# Shaping a minibinder for glutathione S-transferase

The target is glutathione S-transferase from Arthrodermataceae.

Target sequence: MAPRDIKPLVLYGIYPTANPVKVAIILEILNIPYELKSTDFRQCKEPEYLAINPNGRCPAIHDPNTGIYLWESGAIVEYLVDEYDKENAISFSSLHEKYHLRQWLHFQVSGQGPYIGQFSWFKWYHVEKFPSAVDRYAKETRRVMGVVDLGLKDKEWLVGGKMTYADICLVPWFFWAKRIGGDEWYAEQVSELPNFQKWWNKIIEVPKIKEFCAGIAQFDPSYVPKDVLDRLNNKTA

Starting binder: MKFSKLSDEELEELLDKLSKMSDEEIQSYLKSAGAKTNSERFMIDYLALMIKDGYKSSKERSIKILRDIN

A model of the two together, with the target as the first chain:
């Protein structure tokens, strides 16, 4: 049940993509009332949206309770935690734990998401087939899974003794990788990484994570409209 | 009505009818079919975009999503 005094936030995005799902899961776990304003690949480039987010990608949020408009999914997660996770349900307030959470969030934003994004670009969207580029980003995805495996050595969760936003924020992008590489390929990677496997098998059964990441399996890369794809590949103004 | 009980042919006919409606009409129709959770409403938004932009190129996926709504 949502708190009485919180006006619903607005999440701008299109649901079955990794970063909007990442933010939606945080909103759901923190019981923050919100609504999705569906914002597709064309709408992200329109003046109304660019006024909110000059990067022209999703997600962004509007929080009418504070007046903020905010973009960058990592900044959004930190904002939601700072404003709405006062009881530390998915966070910590100690100096060391707080910065170890931020360390993993920055890793997700800089080292996980962008490189899995390139995996999908070269697999699905690039105008030419470059198997070596696909292979490079598949291998980088595997390396990133290995970083998480090592970070979980002798631990149940990445930071402290409970699931936090450090764990949660990685999951939608690994589902994105699974969608790209296929179920068999993904299972092979997981089977080679014992700490990752134990963590993965547990976290994917968390109800809100399971619910929202199931939508990523429904993403259809063949759907992207040809005019959008042509602009992304041939960018000639 | 339960989309999961319809044949592929019946669902294709439904998608064709929906493709001729306004965005607001598609949203209203699909949501009235029983979306209870935010993830269900978000999948409806995605399906509506697929319908608007020519669902036929992704027909099999659109039918599957319809069945999964209810």
């Amino acid at each position: 049940m949502a708190p009485r005094d919180i006006k619903p936030l607005v999440l701008y995005g299109i649901y079955p993509t990794a970063n909007p799902v990442k933010v939606a899961i945080i909103l759901e776990i923190l019981n923050i009332p919100y609504e999705l304003k569906s914002t597709d690949f064309r709408q992200c480039k329109e003046p109304e949206y660019l006024a909110i987010n000059p990067n022209g990608r999703c997600p962004a949020i509007h929080d009418p309770n504070t007046g903020i408009y905010l973009w960058e999914s990592g900044a959004i997660v930190e904002y939601l935690v700072d404003e709405y996770d006062k009881e530390n349900a998915i966070s910590f307030s100690s100096l060391h734990e707080k910065y170890h959470l931020r360390q993993w969030l920055h890793f997700q934003v800089s080292g996980q998401g962008p490189y899995i994004g390139q995996f999908s670009w070269f697999k699905w969207y690039h105008v030419e087939k470059f198997p070596s580029a696909v292979d490079r980003y598949a291998k980088e995805t595997r390396r990133v899974m290995g970083v998480v495996d090592l970070g979980l050595k002798d631990k149940e969760w990445l930071v402290g003794g409970k699931m936090t936003y450090a764990d949660i924020c990685l999951v939608p992008w690994f589902f994105w990788a699974k969608r790209i590489g296929g179920d068999e390929w993904y299972a092979e990677q997981v089977s080679e990484l014992p700490n990752f496997q134990k963590w993965w098998n547990k976290i994917i059964e968390v109800p809100k994570i399971k619910e929202f990441c199931a939508g990523i399996a429904q993403f259809d890369p063949s759907y992207v409209p040809k005019d959008v794809l042509d602009r992304l590949n041939n960018k000639t103004a | 009505m339960k989309f999961s009980k319809l044949s592929d042919e019946e669902l294709e006919e439904l998608l064709d009818k929906l493709s001729k409606m306004s965005d607001e009409e598609i949203q209203s129709y699909l949501k009235s079919a029983g979306a209870k959770t935010n993830s269900e409403r978000f999948m409806i938004d995605y399906l509506a975009l697929m319908i608007k932009d020519g669902y036929k190129s992704s027909k099999e996926r659109s039918i599957k999503i319809l069945r999964d709504i209810n």

All structures and binding outcomes here are computed predictions, and none has been measured.

## Helix 3 and its surroundings

What happens when the binder takes K52Y and D53F? K52 has no steady partner, while D53 forms a salt bridge with target R42 and rests against target Y223, near the like charge of target D40.

Computed binding goes down, so the starting design remains the parent, the best design so far. The variant cannot be placed reliably. Losing the salt bridge may contribute, but this round cannot separate the two swaps.

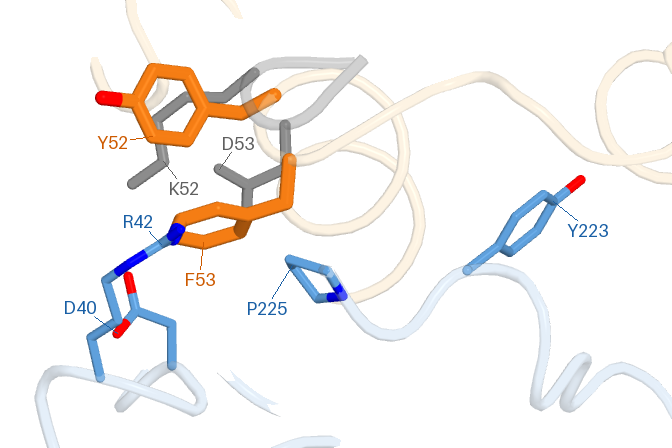
D53F and K52Y near target D40, R42, Y223 and P225, with old side chains gray, new ones orange and target residues blue. Dashes in these pictures mark polar contacts in a single prediction; only those that persist from model to model count as bonds in the text.

What comes of removing two binder charges with D45S and D68L? D45 grazes target L36 and S38, and D68, on helix 4, grazes target Q218.

Predicted binding is essentially unchanged, and the parent stays. Both new side chains make only glancing contact, suggesting that neither acid contributes much here.

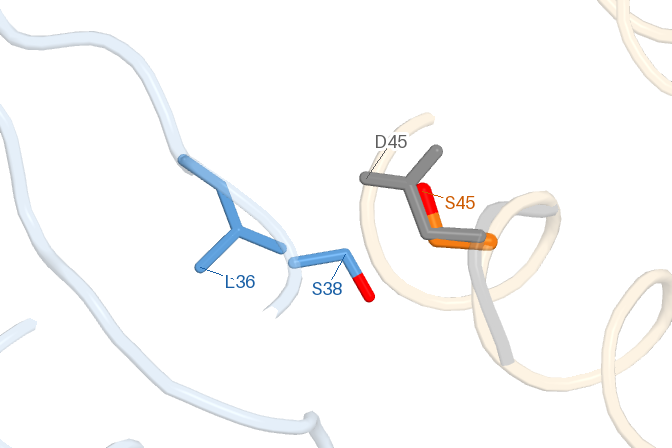
D45S beside target L36 and S38.

How does the binder fare with D45S, Y46G, D53N and S57R? Y46 lies against target P16 and Y223 and hydrogen-bonds to the backbone of target D220. Binder D53 holds its salt bridge, while D45 and S57 make faint contacts.

The calculation disfavors the set and yields no dependable pose. Glycine removes the whole ring and tends to destabilize helices, making Y46G a plausible cause.

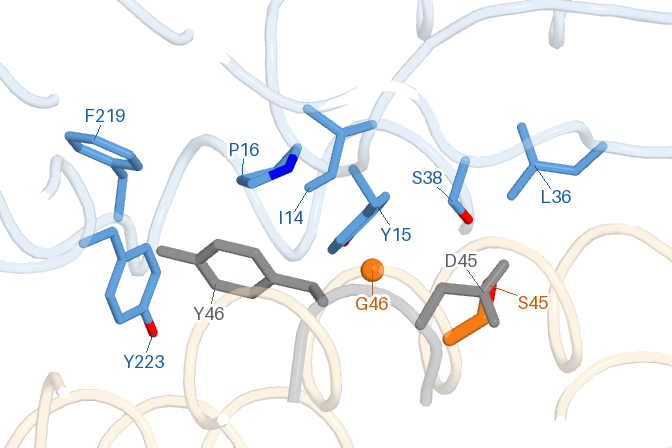
Y46G and D45S with target Y15, P16, L36, S38, F219 and Y223.

## The patch around target Y15, L36 and F212

What follows from T37Y, F42N, R61Q and I65T? Binder F42 nestles among target Y15, Y34, L36 and F212. R61 and I65 lean on target Q218, R61 also meets target D220, and T37 brushes target E211.

Computed binding drops sharply, with no trustworthy placement. A polar asparagine probably suits this oily patch poorly, though the other swaps may add to the loss.

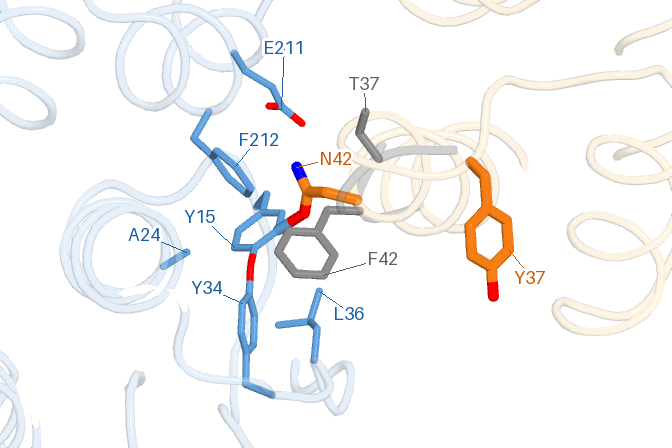
F42N and T37Y with target Y15, Y34, L36, E211 and F212.

And F42S with S58G? The binder trades the same ring, along with a loop serine that skims target D220.

Predicted binding is reduced, and the bound arrangement is uncertain. Serine is likely too small and polar to cover the patch.

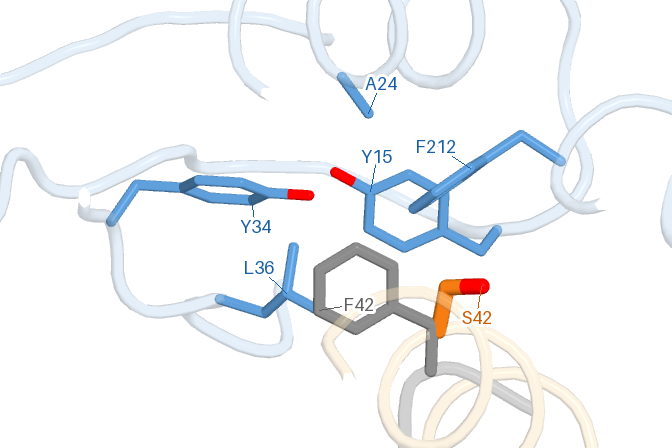
F42S among target Y15, Y34, L36 and F212.

What about F42V with L49M? Binder F42 again starts in its patch, while L49 lightly touches target S38, D40 and Y223.

This pair is disfavored too, leaving the starting design as parent. No reliable contacts emerge, but valine's short reach suggests that being hydrophobic is not enough.

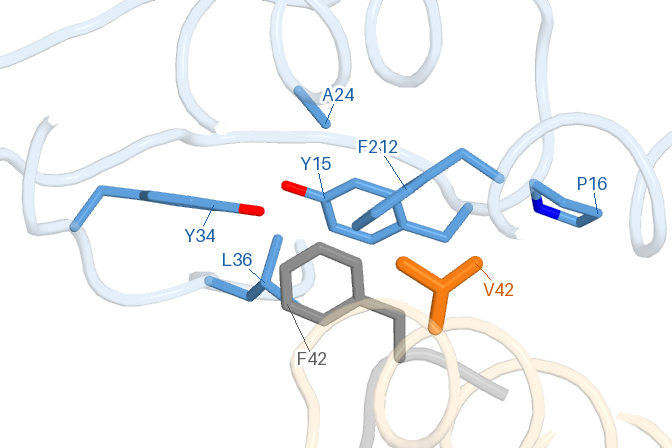
F42V among target Y15, P16, Y34, L36 and F212.

Where do S39A, F42M, S58N and D68L lead? Binder S39 contacts target E211 and F212, hydrogen-bonding to the former. F42 occupies the patch, and S58 and D68 sit at the fringe of the interface.

Computed binding goes up, and this design becomes the parent. A39 keeps both neighbors without the hydrogen bond, M42 reaches target Y15, L36 and F212, and L68 remains peripheral. N58 gains a hydrogen bond to target D220, a possible source of the improvement, although no swap is isolated.

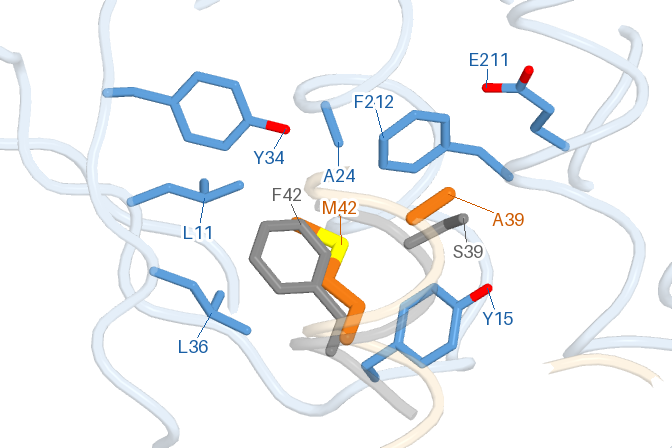
F42M and S39A with target Y15, Y34, L36, E211 and F212.

How do N38S, A39Y, M42I and R61S affect this parent? Binder N38 hydrogen-bonds to target E28 and touches target Y34. A39 and M42 share target F212, and R61 lies along target Q218 and D220.

Predicted binding is greatly reduced, and no credible pose results. Tyrosine may crowd a site suited to small residues, and branched isoleucine may lack methionine's reach, but any of the four could contribute.

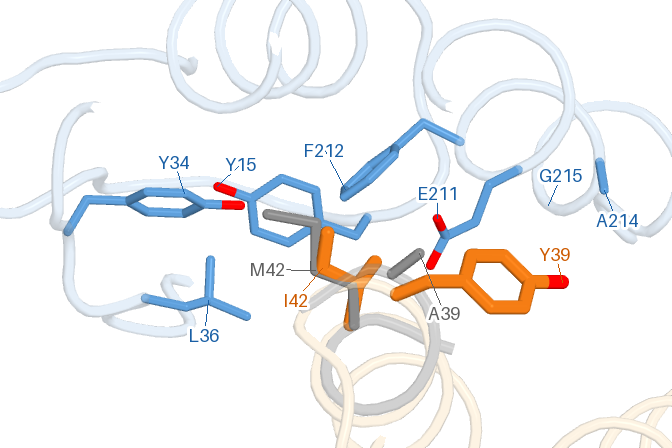
M42I and A39Y with target Y15, L36, E211, F212 and G215.

What if M42F restores the ring, alongside L49I? Binder M42 touches target Y15, L36 and F212, and L49 now rests on target Y223.

Computed binding holds about level, so the parent is kept. F42 regains target Y34, and I49 retains target Y223. Phenylalanine and methionine both appear long and nonpolar enough for the patch.

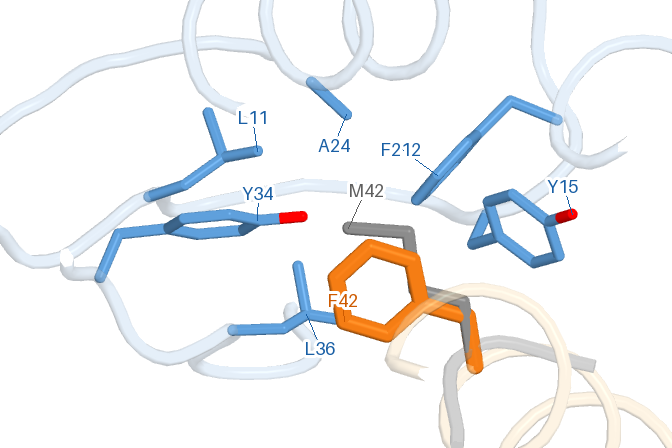
M42F among target Y15, Y34, L36 and F212.

## Around target Q218, D220 and Y223

What do Y46L and K64Y do? Binder Y46 contacts target Y15, P16, F219 and Y223 and hydrogen-bonds to the target backbone at Q218 and D220. K64 leans on target Q218.

Predicted binding is about the same, and neither swap is kept. L46 loses the hydrogen bonds but fits against target P16, Q218 and Y223, while Y64 still meets target Q218. Nonpolar contact, plus a new salt bridge from binder R61 to target D220, may compensate.

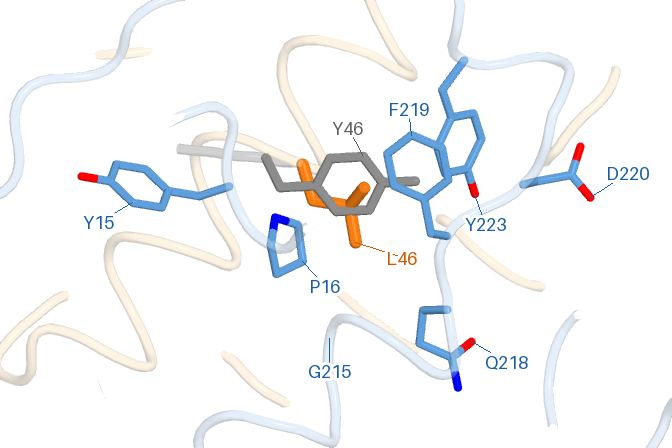
Y46L with target Y15, P16, Q218, F219, D220 and Y223.

How does the calculation treat D23L with R61K? Binder D23, on helix 2, has no steady partner. R61 touches target Q218 and D220, close to the positive charge of target R179.

It favors the pair, which is carried forward. K61 makes a salt bridge to target D220 and a hydrogen bond to target S222, while L23 just reaches target D40. Better charge pairing may help, but contacts also shift elsewhere, so lysine cannot take sole credit.

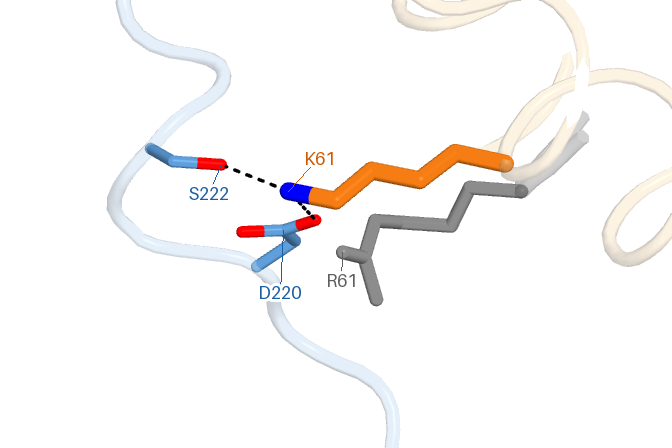
R61K near target D220 and S222, with the old binder overlaid on the new pose.

What happens with L23K and K61R, at the same binder positions? L23 grazes target D40, and K61 engages target D220 and S222.

Computed binding shows no clear change, and the parent stays. K23 forms a salt bridge with target D40, and R61 keeps one with target D220 despite approaching target R179. Either the swaps offset each other or both basic residues serve similarly at position 61.

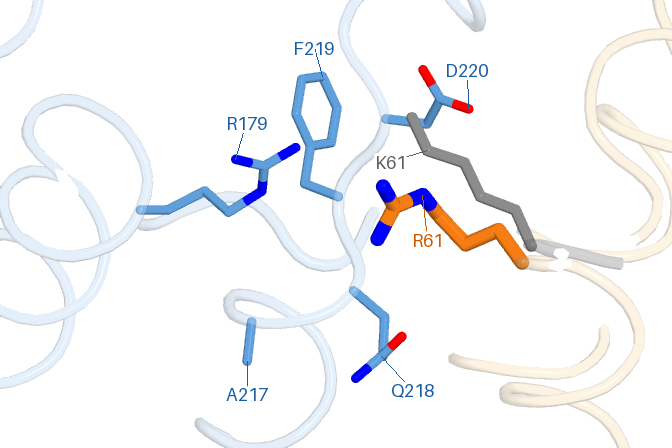
K61R near target R179, Q218 and D220, with the old binder overlaid on the new pose.

What results from L49K, D53N, S57K and K61R together? Binder L49 contacts target I14, Y15 and F41, with a backbone hydrogen bond to target Y223. D53 engages target R42, Y223 and P225, K61 holds target D220 and S222, and S57 has no steady partner.

Predicted binding is improved, giving a new parent. K49 hydrogen-bonds to target S38 and lies against target Y223, which suits a long chain with a polar tip. Yet N53 has no steady contact, K57 only skims target S222, and R61 sits against target R179. With salt bridges lost, the contacts do not readily explain the gain.

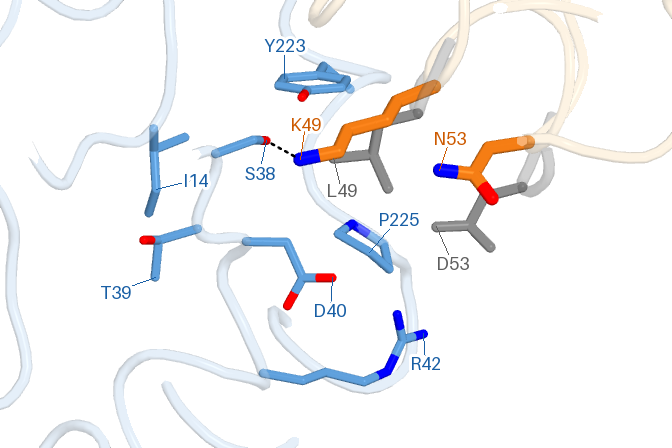
L49K and D53N with target I14, S38, D40, R42, Y223 and P225.

## Across the binding face

What is the effect of Q27K, K31R, M42G and M50R? Binder Q27 and K31 lack steady contacts, M42 meets target Y15, P16, L36 and F212, and M50 meets target D220 and Y223.

Computed binding falls. K27 and R31 remain unengaged, and G42 hardly reaches the patch. R50 adds a salt bridge to target D220, apparently too little to offset the missing hydrophobic side chain.

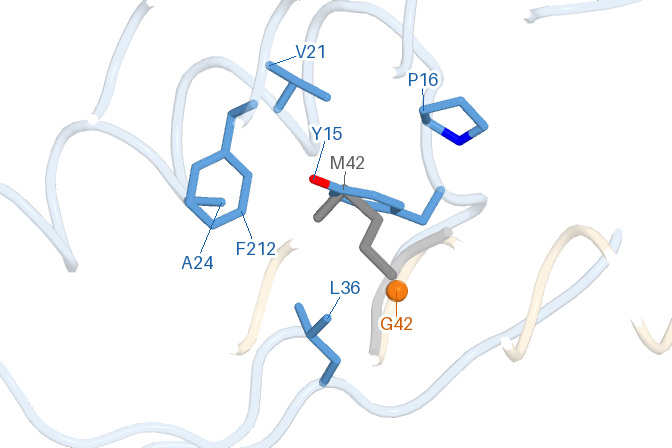
M42G among target Y15, P16, L36 and F212.

How do N38M and M50F compare with the same parent? Binder N38 now rests on target Y34 and L36, and M50 spans target D220 and Y223.

The calculation disfavors them. M38 adds target F212, but F50 loses target Y223, and binder N58 no longer presses against target D220. Those losses may outweigh the added nonpolar contact.

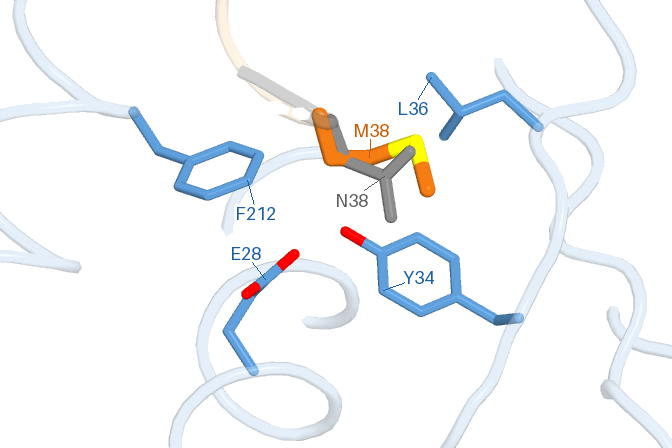
N38M with target E28, Y34, L36 and F212.

What do D16E and K64N bring? Binder D16, on helix 1, has no steady target contact, while K64 lies against target Q218.

Predicted binding is improved, and both swaps are kept. E16 stays unengaged, whereas N64 keeps the contact with target Q218 and adds a hydrogen bond. Pairing two amides is the likelier explanation, though it is not tested alone.

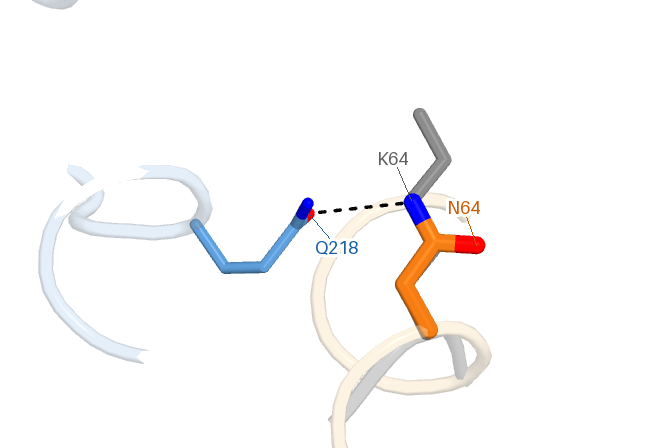
K64N beside target Q218.

## The whole interface

This last design is the best overall, with a confidently modelled interface and computed binding far above the start. It carries D16E, D23L, S39A, F42M, L49K, D53N, S57K, S58N, K64N and D68L, with position 61 back to arginine.

Final binder: MKFSKLSDEELEELLEKLSKMSLEEIQSYLKSAGAKTNAERMMIDYLAKMIKNGYKKNKERSINILRLIN

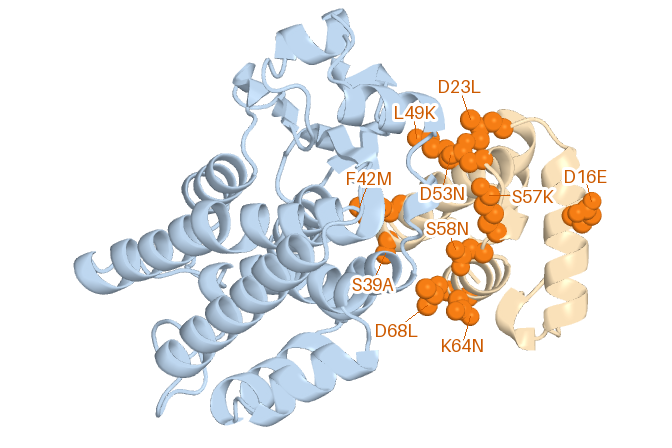
The final complex, with the target pale blue, the binder pale orange and side chains that differ from the start as orange spheres.

The predictions favor a binder anchored by helix 3. Position 42 suits methionine or phenylalanine against target Y15, L36 and F212, flanked by asparagine at binder position 38 and a small residue at 39. Tyrosine or leucine at 46 covers target P16 and Y223, and binder K49 and M50 also lean on that target tyrosine.

Around this core, the predictions favor polar partners: binder K49 for target S38, N58 for target D220 and N64 for target Q218, with arginine or lysine at 61. They disfavor designs with short, polar or beta-branched residues at 42, glycine at 46, or aromatic rings at 39, 50 or 53. Because every round combines swaps, these preferences are inferences, best supported at position 42.